Side-chain substitutions in a nanobody against a bacterial short-chain dehydrogenase/reductase

The target, a short-chain dehydrogenase/reductase (SDR), has the sequence: MGPFTDDLLQNKVVLITGGATGLGRAMGEKFAQLGAKLAICGRREEVLQQTADELRQLGCEVWHQTCDVRDPAQITALVDAAELHYGGIDVLVNNAAGNFISPTERLSPRAVDAVLNIVLHGTFYTTLEVGKRWIEQGKNGTMLNIVTTYASTGSGYVVPSAAAKAGVLALTRSLAVEWASYGIRQVAIAPGPFPTEGAWSRLSPTPELEQKMIDRTPPATRWRRGGIGQPGRLSHLGLCRLY

The starting nanobody has the sequence: QVQLQESGGGLVQAGGSLTLSCAVSGLIFIIQALGWFRQAPGKEREFVAAINANSGSTYYTDSVKGRFTISRDNAKNTVFLQMNSLKPEDTAVYYCAASPFFFDDFIDDERIYEYWGQGTQVTVSS

Predicted complex (target, then binder):
Amino acid sequence: MGPFTDDLLQNKVVLITGGATGLGRAMGEKFAQLGAKLAICGRREEVLQQTADELRQLGCEVWHQTCDVRDPAQITALVDAAELHYGGIDVLVNNAAGNFISPTERLSPRAVDAVLNIVLHGTFYTTLEVGKRWIEQGKNGTMLNIVTTYASTGSGYVVPSAAAKAGVLALTRSLAVEWASYGIRQVAIAPGPFPTEGAWSRLSPTPELEQKMIDRTPPATRWRRGGIGQPGRLSHLGLCRLY
Amino acid sequence: QVQLQESGGGLVQAGGSLTLSCAVSGLIFIIQALGWFRQAPGKEREFVAAINANSGSTYYTDSVKGRFTISRDNAKNTVFLQMNSLKPEDTAVYYCAASPFFFDDFIDDERIYEYWGQGTQVTVSS
Repeated sequence: MGPFTDDLLQNKVVLITGGATGLGRAMGEKFAQLGAKLAICGRREEVLQQTADELRQLGCEVWHQTCDVRDPAQITALVDAAELHYGGIDVLVNNAAGNFISPTERLSPRAVDAVLNIVLHGTFYTTLEVGKRWIEQGKNGTMLNIVTTYASTGSGYVVPSAAAKAGVLALTRSLAVEWASYGIRQVAIAPGPFPTEGAWSRLSPTPELEQKMIDRTPPATRWRRGGIGQPGRLSHLGLCRLY
Repeated sequence: QVQLQESGGGLVQAGGSLTLSCAVSGLIFIIQALGWFRQAPGKEREFVAAINANSGSTYYTDSVKGRFTISRDNAKNTVFLQMNSLKPEDTAVYYCAASPFFFDDFIDDERIYEYWGQGTQVTVSS
């Protein structure tokens, strides 16, 4: 009901895709501090094990399993094992994060497919698996979908990521309506824009190409920084919007 | 669009060292990740190491951790793989690769790498 209070996470099982590193790990640590039990997945067993060991040393309850979110059979196996270990899943965090910069006319279809398969399809497949189970079980739950501000405003040179995240935002909005009667809530979280930190600054584009990138970027994002309305306890993760 | 040229391969005795280089040219600003892969005879190509082009964060497969170091020289647009304590199992063709993506959970998946060099042979004799 209330989307994000400390009480909502006490003893809640939170499944985080990409939870071993970066933003996924940071969210996991925060959720565990709020009382959550963690299930984390990713493709690299050693990385998952190392992160799980480090989180346990911090007092977190954590379980992990490998999963490539591009493979629905691995998602089924992941969710089966997580339910066996914890008895159920209360929160799904769809966290497919990454950078992509290219003039759109120079993209290969393979590059477009790579982004869509990881970001959009991976979110879709985990949402289907977990959502179908919650509906069948008569169980309430919350899905937290990580998006970017580009999903609604557009930005040049990040077109496949922007398209994929717009698709995730559309999925979030539509399922907020469709699955509300089942008690399944949908939250979109937009961490701040991609940091562009240049170890490669000396490899920067020609001045002409750089100017083209600037000229094609819309004015500053229309999302408010520091929150859309009152994003609650998740405001430290960037922009948050309950749907 | 992005061109990659490896150099520095050769024959080395077990326990020895080699440094591989990868000269990067073309549309360098689109690169988000650079990596090294290797293919031993009769085996699938496998991940060795990668570096985030923006942050400089590094990633290694388990079998090379502590022995290999990936690094870069931005002034020369060059990525290096320093290989120490070489073993016969390290014998392979080594490929430099670049990706317009950075997904840390997928950094070791060759399918995200769009641009590839021609490869350089490393042979470690026992």

The site combines a basic patch (target R43, R44 and R70), a nonpolar helical surface (A114, V115, I118 and V119) and a loop running from A96 to P103. The binder meets it mainly through CDR3, with help from CDR1. Both chains are numbered sequentially, without an antibody numbering scheme. Every structure and binding outcome here comes from computation rather than experiment.

Round 1 combines A53V in CDR2 and F102W in CDR3, and with both present the binder's hold is predicted to loosen. Position 53 makes no steady contact either way. W102 keeps the backbone hydrogen bond to target N99, but binder Q32 stops packing on that residue. The extra bulk brings no new contact, though neither substitution can be blamed alone.

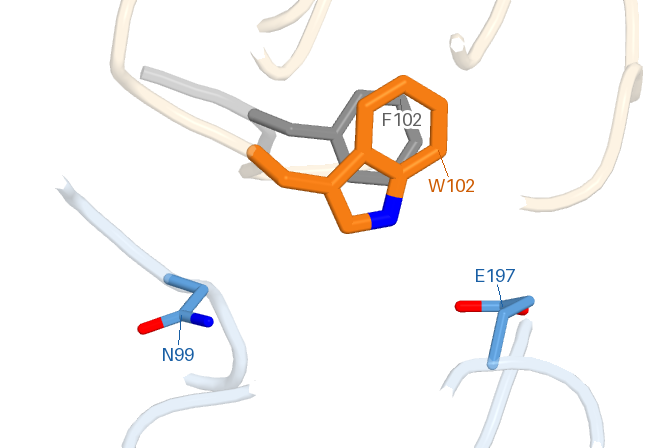
F102W near target N99 and E197, with the old side chain gray, the new one orange and target residues blue. These views use one predicted model apiece and draw its polar contacts as dashes; only those that persist from model to model count as bonds in the text.

Round 2 pairs F29M with F106N. Benchmarked against the running best, the variant ranks far lower for predicted binding and cannot be placed reliably. Binder F29 in CDR1 had packed on target P205, L209 and M213, and F106 in CDR3 on target R43, R70 and I118. Losing either ring's broad packing surface could be responsible.

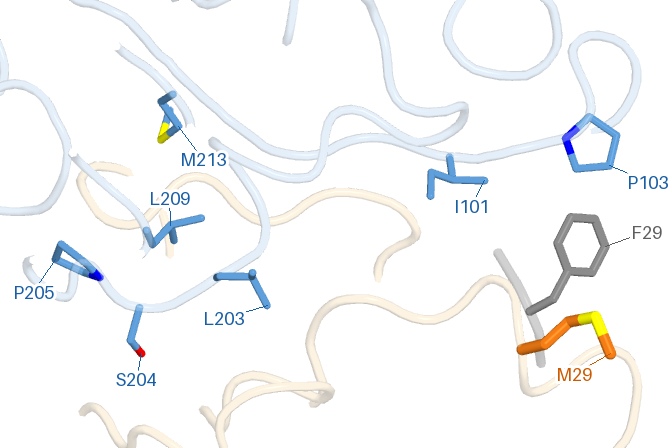
F29M with target P205, L209, M213 and neighbours.

In round 3, the model suggests that D108Q leaves affinity far lower than before. This CDR3 aspartate had formed a salt bridge with target R43 and packed on R44. Glutamine is longer and neutral, and the variant has no dependable pose, which suggests that the charge pair helps anchor the loop.

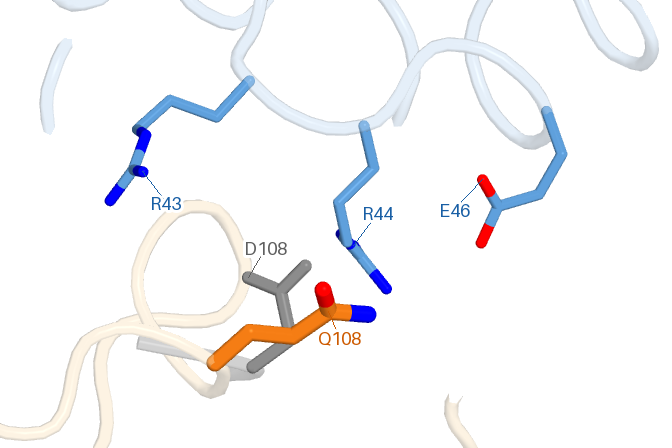
D108Q with target R43, R44 and E46.

In round 4, scoring of D105Q places its predicted binding below the running best. Binder D105 had packed on target G42 and R43, hydrogen bonding to R43 through its own backbone and to that residue's backbone through its side chain. The variant's pose is uncertain, but so close a fit probably favors a short acid.

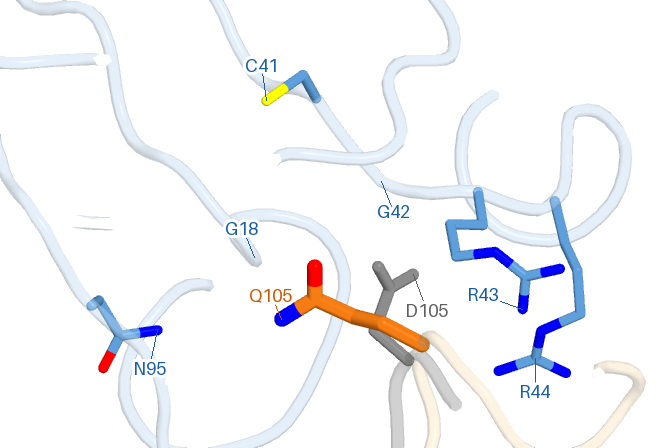
D105Q with target G42, R43, R44 and neighbours.

Round 5 tries E110D, which makes for an essentially unchanged binder in the prediction. The CDR3 glutamate only grazes target R110, and the shorter aspartate makes no steady contact. Binder F29 also loses its packing on target L209, at no evident cost. The starting design remains the running best.

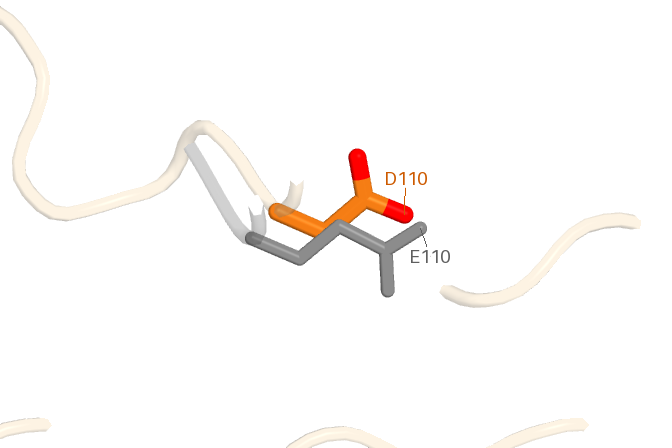
E110D, with no target residue close enough to draw.

Round 6 introduces I30T and I112V, and with both present the hold is predicted to tighten. In CDR1, I30 had only brushed target I101, S102 and P103, whereas T30 packs on S102 and P103. In CDR3, V112 trades a faint contact with target I118 for faint contacts with R70, R110, A114 and I118. The smaller, polar threonine may sit better against the loop, although the credit cannot be divided. Both substitutions are carried forward.

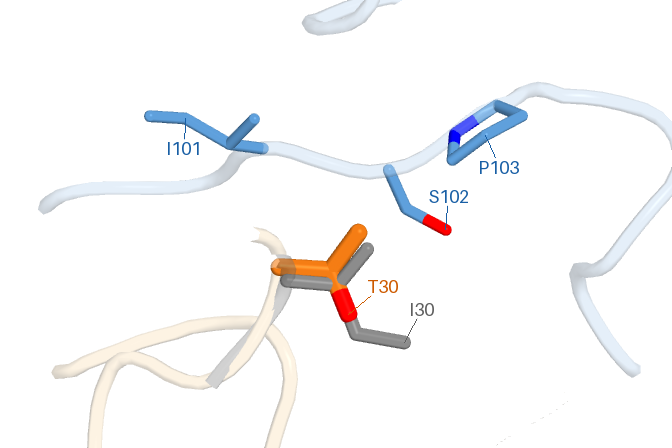
I30T with target I101, S102 and P103.

Round 7 combines N54Q, D108S and Y113T. Against the running best, this variant ranks far lower for predicted binding, with no trustworthy pose. Binder N54 had scarcely met target N99, D108 had paired with target R43, and Y113 had made a backbone hydrogen bond to target R110. Given round 3, losing the acid at 108 may be explanation enough.

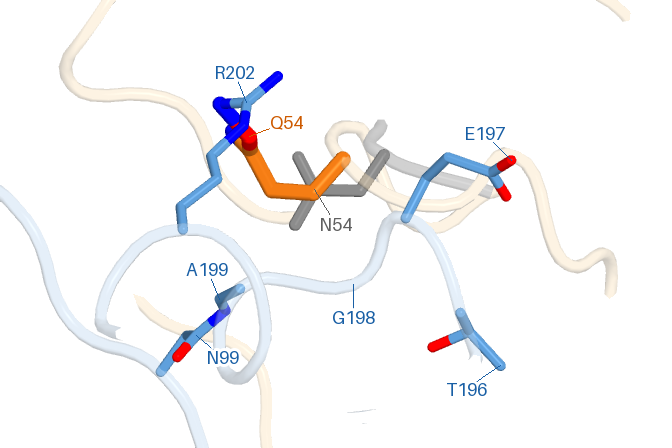
N54Q with target N99, E197 and neighbours.

In round 8, the model suggests that D109E and R111G together leave affinity lower than before. Binder E109 keeps the salt bridges to target R43 and R70 but loses the aspartate's packing on R43. G111 removes a positive charge near target R70 and merely brushes R110 and A114, while binder E110 loses a backbone hydrogen bond to target R110. Any relief from repulsion is apparently outweighed.

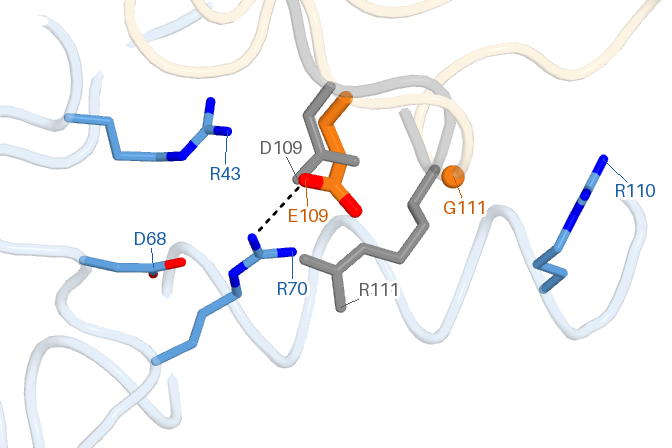
D109E and R111G with target R43, D68, R70 and R110.

Round 9 takes D109E alone, and scoring places its predicted binding below the running best. Again both salt bridges survive and the packing on target R43 disappears. The loss comes even though binder 109 no longer lies close to the like charge of target D68, nor binder R111 to target R70. Side-chain length therefore seems to matter as well as charge.

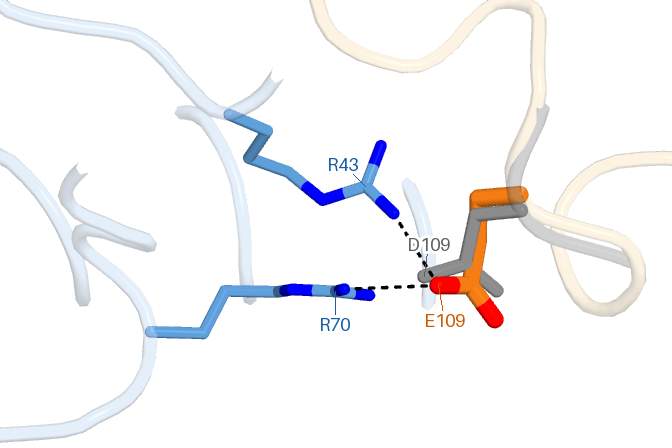
D109E with target R43 and R70.

Round 10 applies F29Y, D104E and D108E, which make for a worse predicted binder. F29, by now packed on target I101 and P103, becomes a tyrosine that just reaches P103. E104 still packs on target T21 but loses the hydrogen bond to it. E108 gives up the R43 salt bridge and only skims R44, and binder D105 loses its bond to the R43 backbone. Any of these losses could contribute.

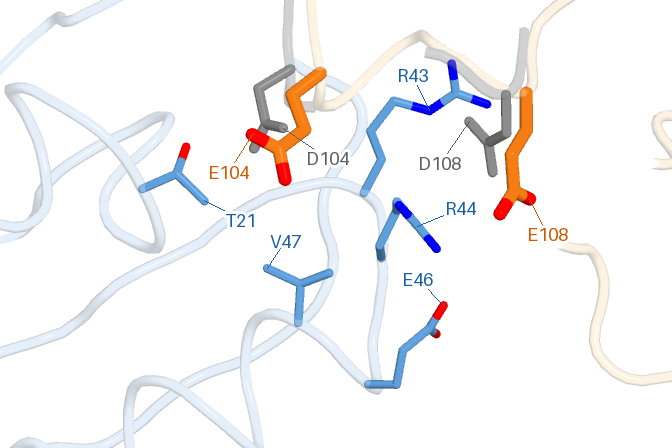
D104E and D108E with target T21, R43, R44, E46 and V47.

Round 11 makes Y113D, and the hold is predicted to loosen greatly, leaving no reliable pose. The tyrosine's backbone hydrogen bond to target R110 does not explain this, since aspartate has the same backbone. The ring may instead support the shape of CDR3.

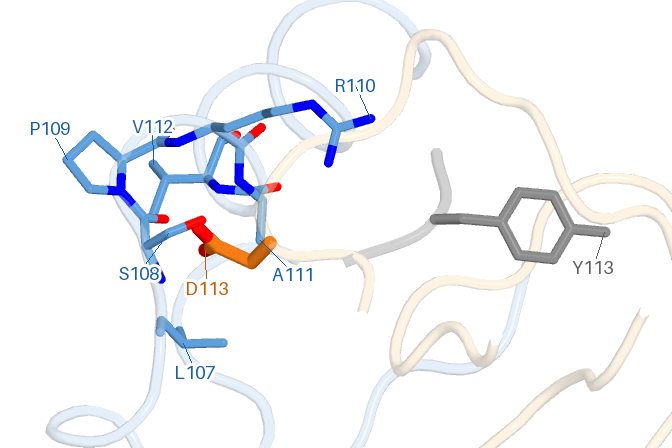
Y113D, laid onto the earlier design's pose, with target L107 to V112.

In round 12, the F103I variant ranks higher than the running best for predicted binding. Binder F103 had packed on target A97, G98, I118 and V119, whereas I103 packs on A96, A97 and I118. Binder D105 gains a salt bridge with target R44, while E110 loses its backbone bond to target R110. The compact, branched side chain may let the neighbouring acids settle closer to the basic patch. F103I is carried forward.

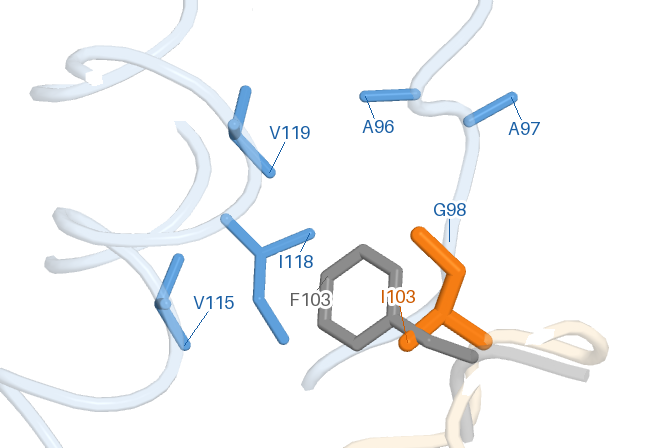
F103I with target A96, A97, G98, V115, I118 and V119.

In round 13, the model suggests that N52S, N54R and D104E leave affinity about where it was. In CDR2, position 52 still lacks steady contact, while R54 packs on target N99, which asparagine had only grazed. E104 keeps its packing on target T21 and its backbone bond to R44, but loses the T21 hydrogen bond and the R44 salt bridge. Gain and loss may cancel, and none of the three is retained.

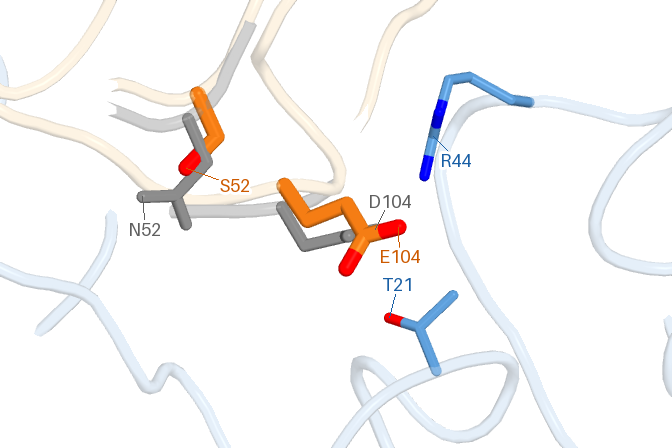
D104E and N52S with target T21 and R44.

Round 14 brings F29K, Y59W and D108T, and scoring puts predicted binding far below the running best, without a credible pose. Lysine places a charge where binder F29 had packed on target I101 and P103, and threonine cannot make the salt bridge from 108 to target R43. Both seem likelier causes than the change at binder Y59, which had hardly met target R44.

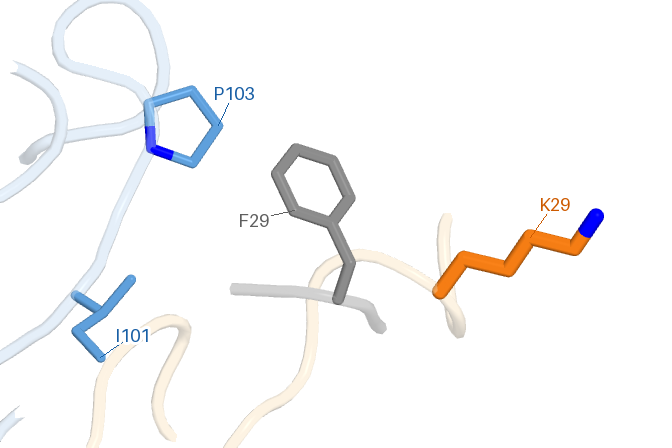
F29K with target I101 and P103.

Round 15 combines T30I, I103F and R111T, making for a worse predicted binder. Binder I30 loses threonine's packing on target S102, and F103 resumes its former contacts. Binder F101 gains packing on target A111, but F29 loses target I101, D104 its hydrogen bond to T21, and D105 its salt bridge with R44. T111 replaces repulsion from target R70 with a hydrogen bond, so the two reversions are the likelier cause.

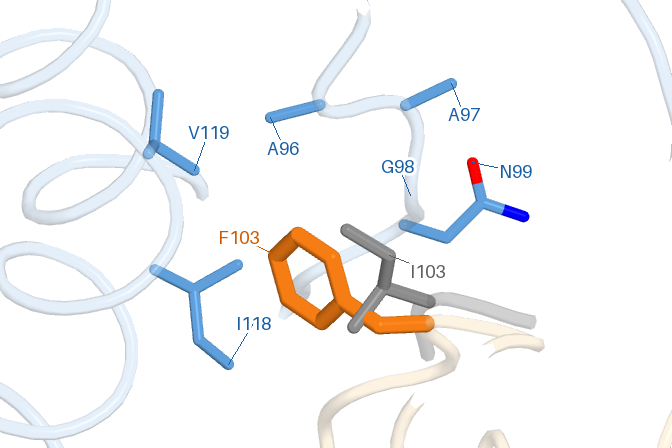
I103F with target A96 to N99, I118 and V119.

Round 16 introduces N54R, F106Y and R111S, and with all three the hold is predicted to tighten. Binder Y106 preserves the ring's packing on target R43, R70 and I118, and adds packing and a hydrogen bond to D68. S111 hydrogen bonds to target R70 where arginine had brought a like charge, though the backbone bond to target R110 goes. R54 only brushes target N99 and I101. The new polar contacts plausibly explain the gain, but no substitution is isolated. All three are carried forward.

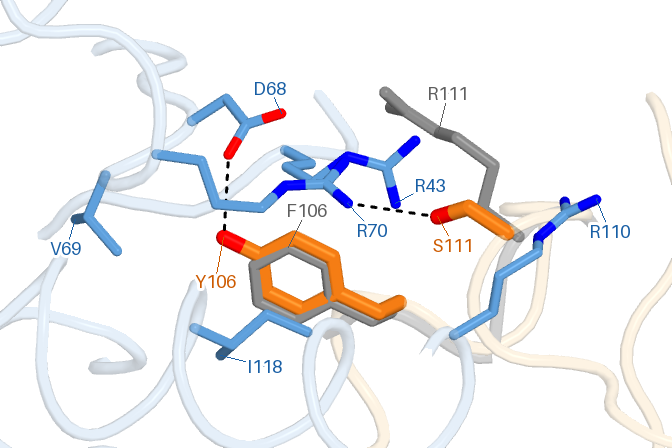
F106Y and R111S with target R43, D68, V69, R70, R110 and I118.

In round 17, the variant carrying T30I and D109Q ranks far below the running best for predicted binding and has no dependable pose. Binder T30 had packed on target I101, S102 and P103, and D109 had bridged target R43 and R70. Earlier designs with I30 kept their poses, so neutralizing 109 is the stronger suspect.

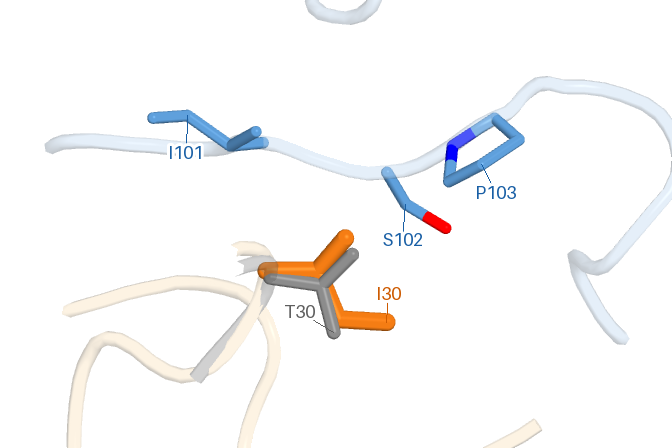
T30I, laid onto the earlier design's pose, with target I101, S102 and P103.

The best design overall is that of round 16, carrying I30T, N54R, F103I, F106Y, R111S and I112V. Its interface is modelled with confidence, and its predicted binding is far better than that of the start.

Its sequence is: QVQLQESGGGLVQAGGSLTLSCAVSGLIFTIQALGWFRQAPGKEREFVAAINARSGSTYYTDSVKGRFTISRDNAKNTVFLQMNSLKPEDTAVYYCAASPFFIDDYIDDESVYEYWGQGTQVTVSS

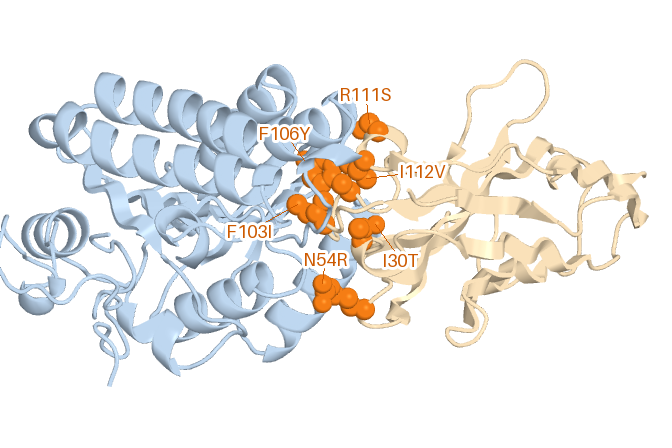
The final complex, with the target pale blue, the binder pale orange and side chains that differ from the start as orange spheres.

For this target, the predictions favor short acids in CDR3 facing the basic patch: D105 against target R43 and R44, D108 against R43, and D109 between R43 and R70. D104 adds bonds to target T21 and R44, although glutamate is tolerated there in one combination. Near target D68 and R70 they favor hydroxyl groups, with tyrosine at binder 106 and serine at 111, on the evidence of a combined change.

Nonpolar packing carries much of the rest. The predictions favor isoleucine over phenylalanine at binder 103, against target A96, A97 and I118, while the untested binder F101 covers target F100, A114 and V115. Backbone bonds from binder P100 and F102 hold the target's loop at I101 and N99, and the favored designs rest F29 and a small T30 on its I101 to P103 stretch. The changes to avoid, by these predictions, are neutralizing or lengthening the aspartates at binder 105, 108 and 109, replacing Y113 with an acid and, less certainly, giving up the rings at 29 and 106.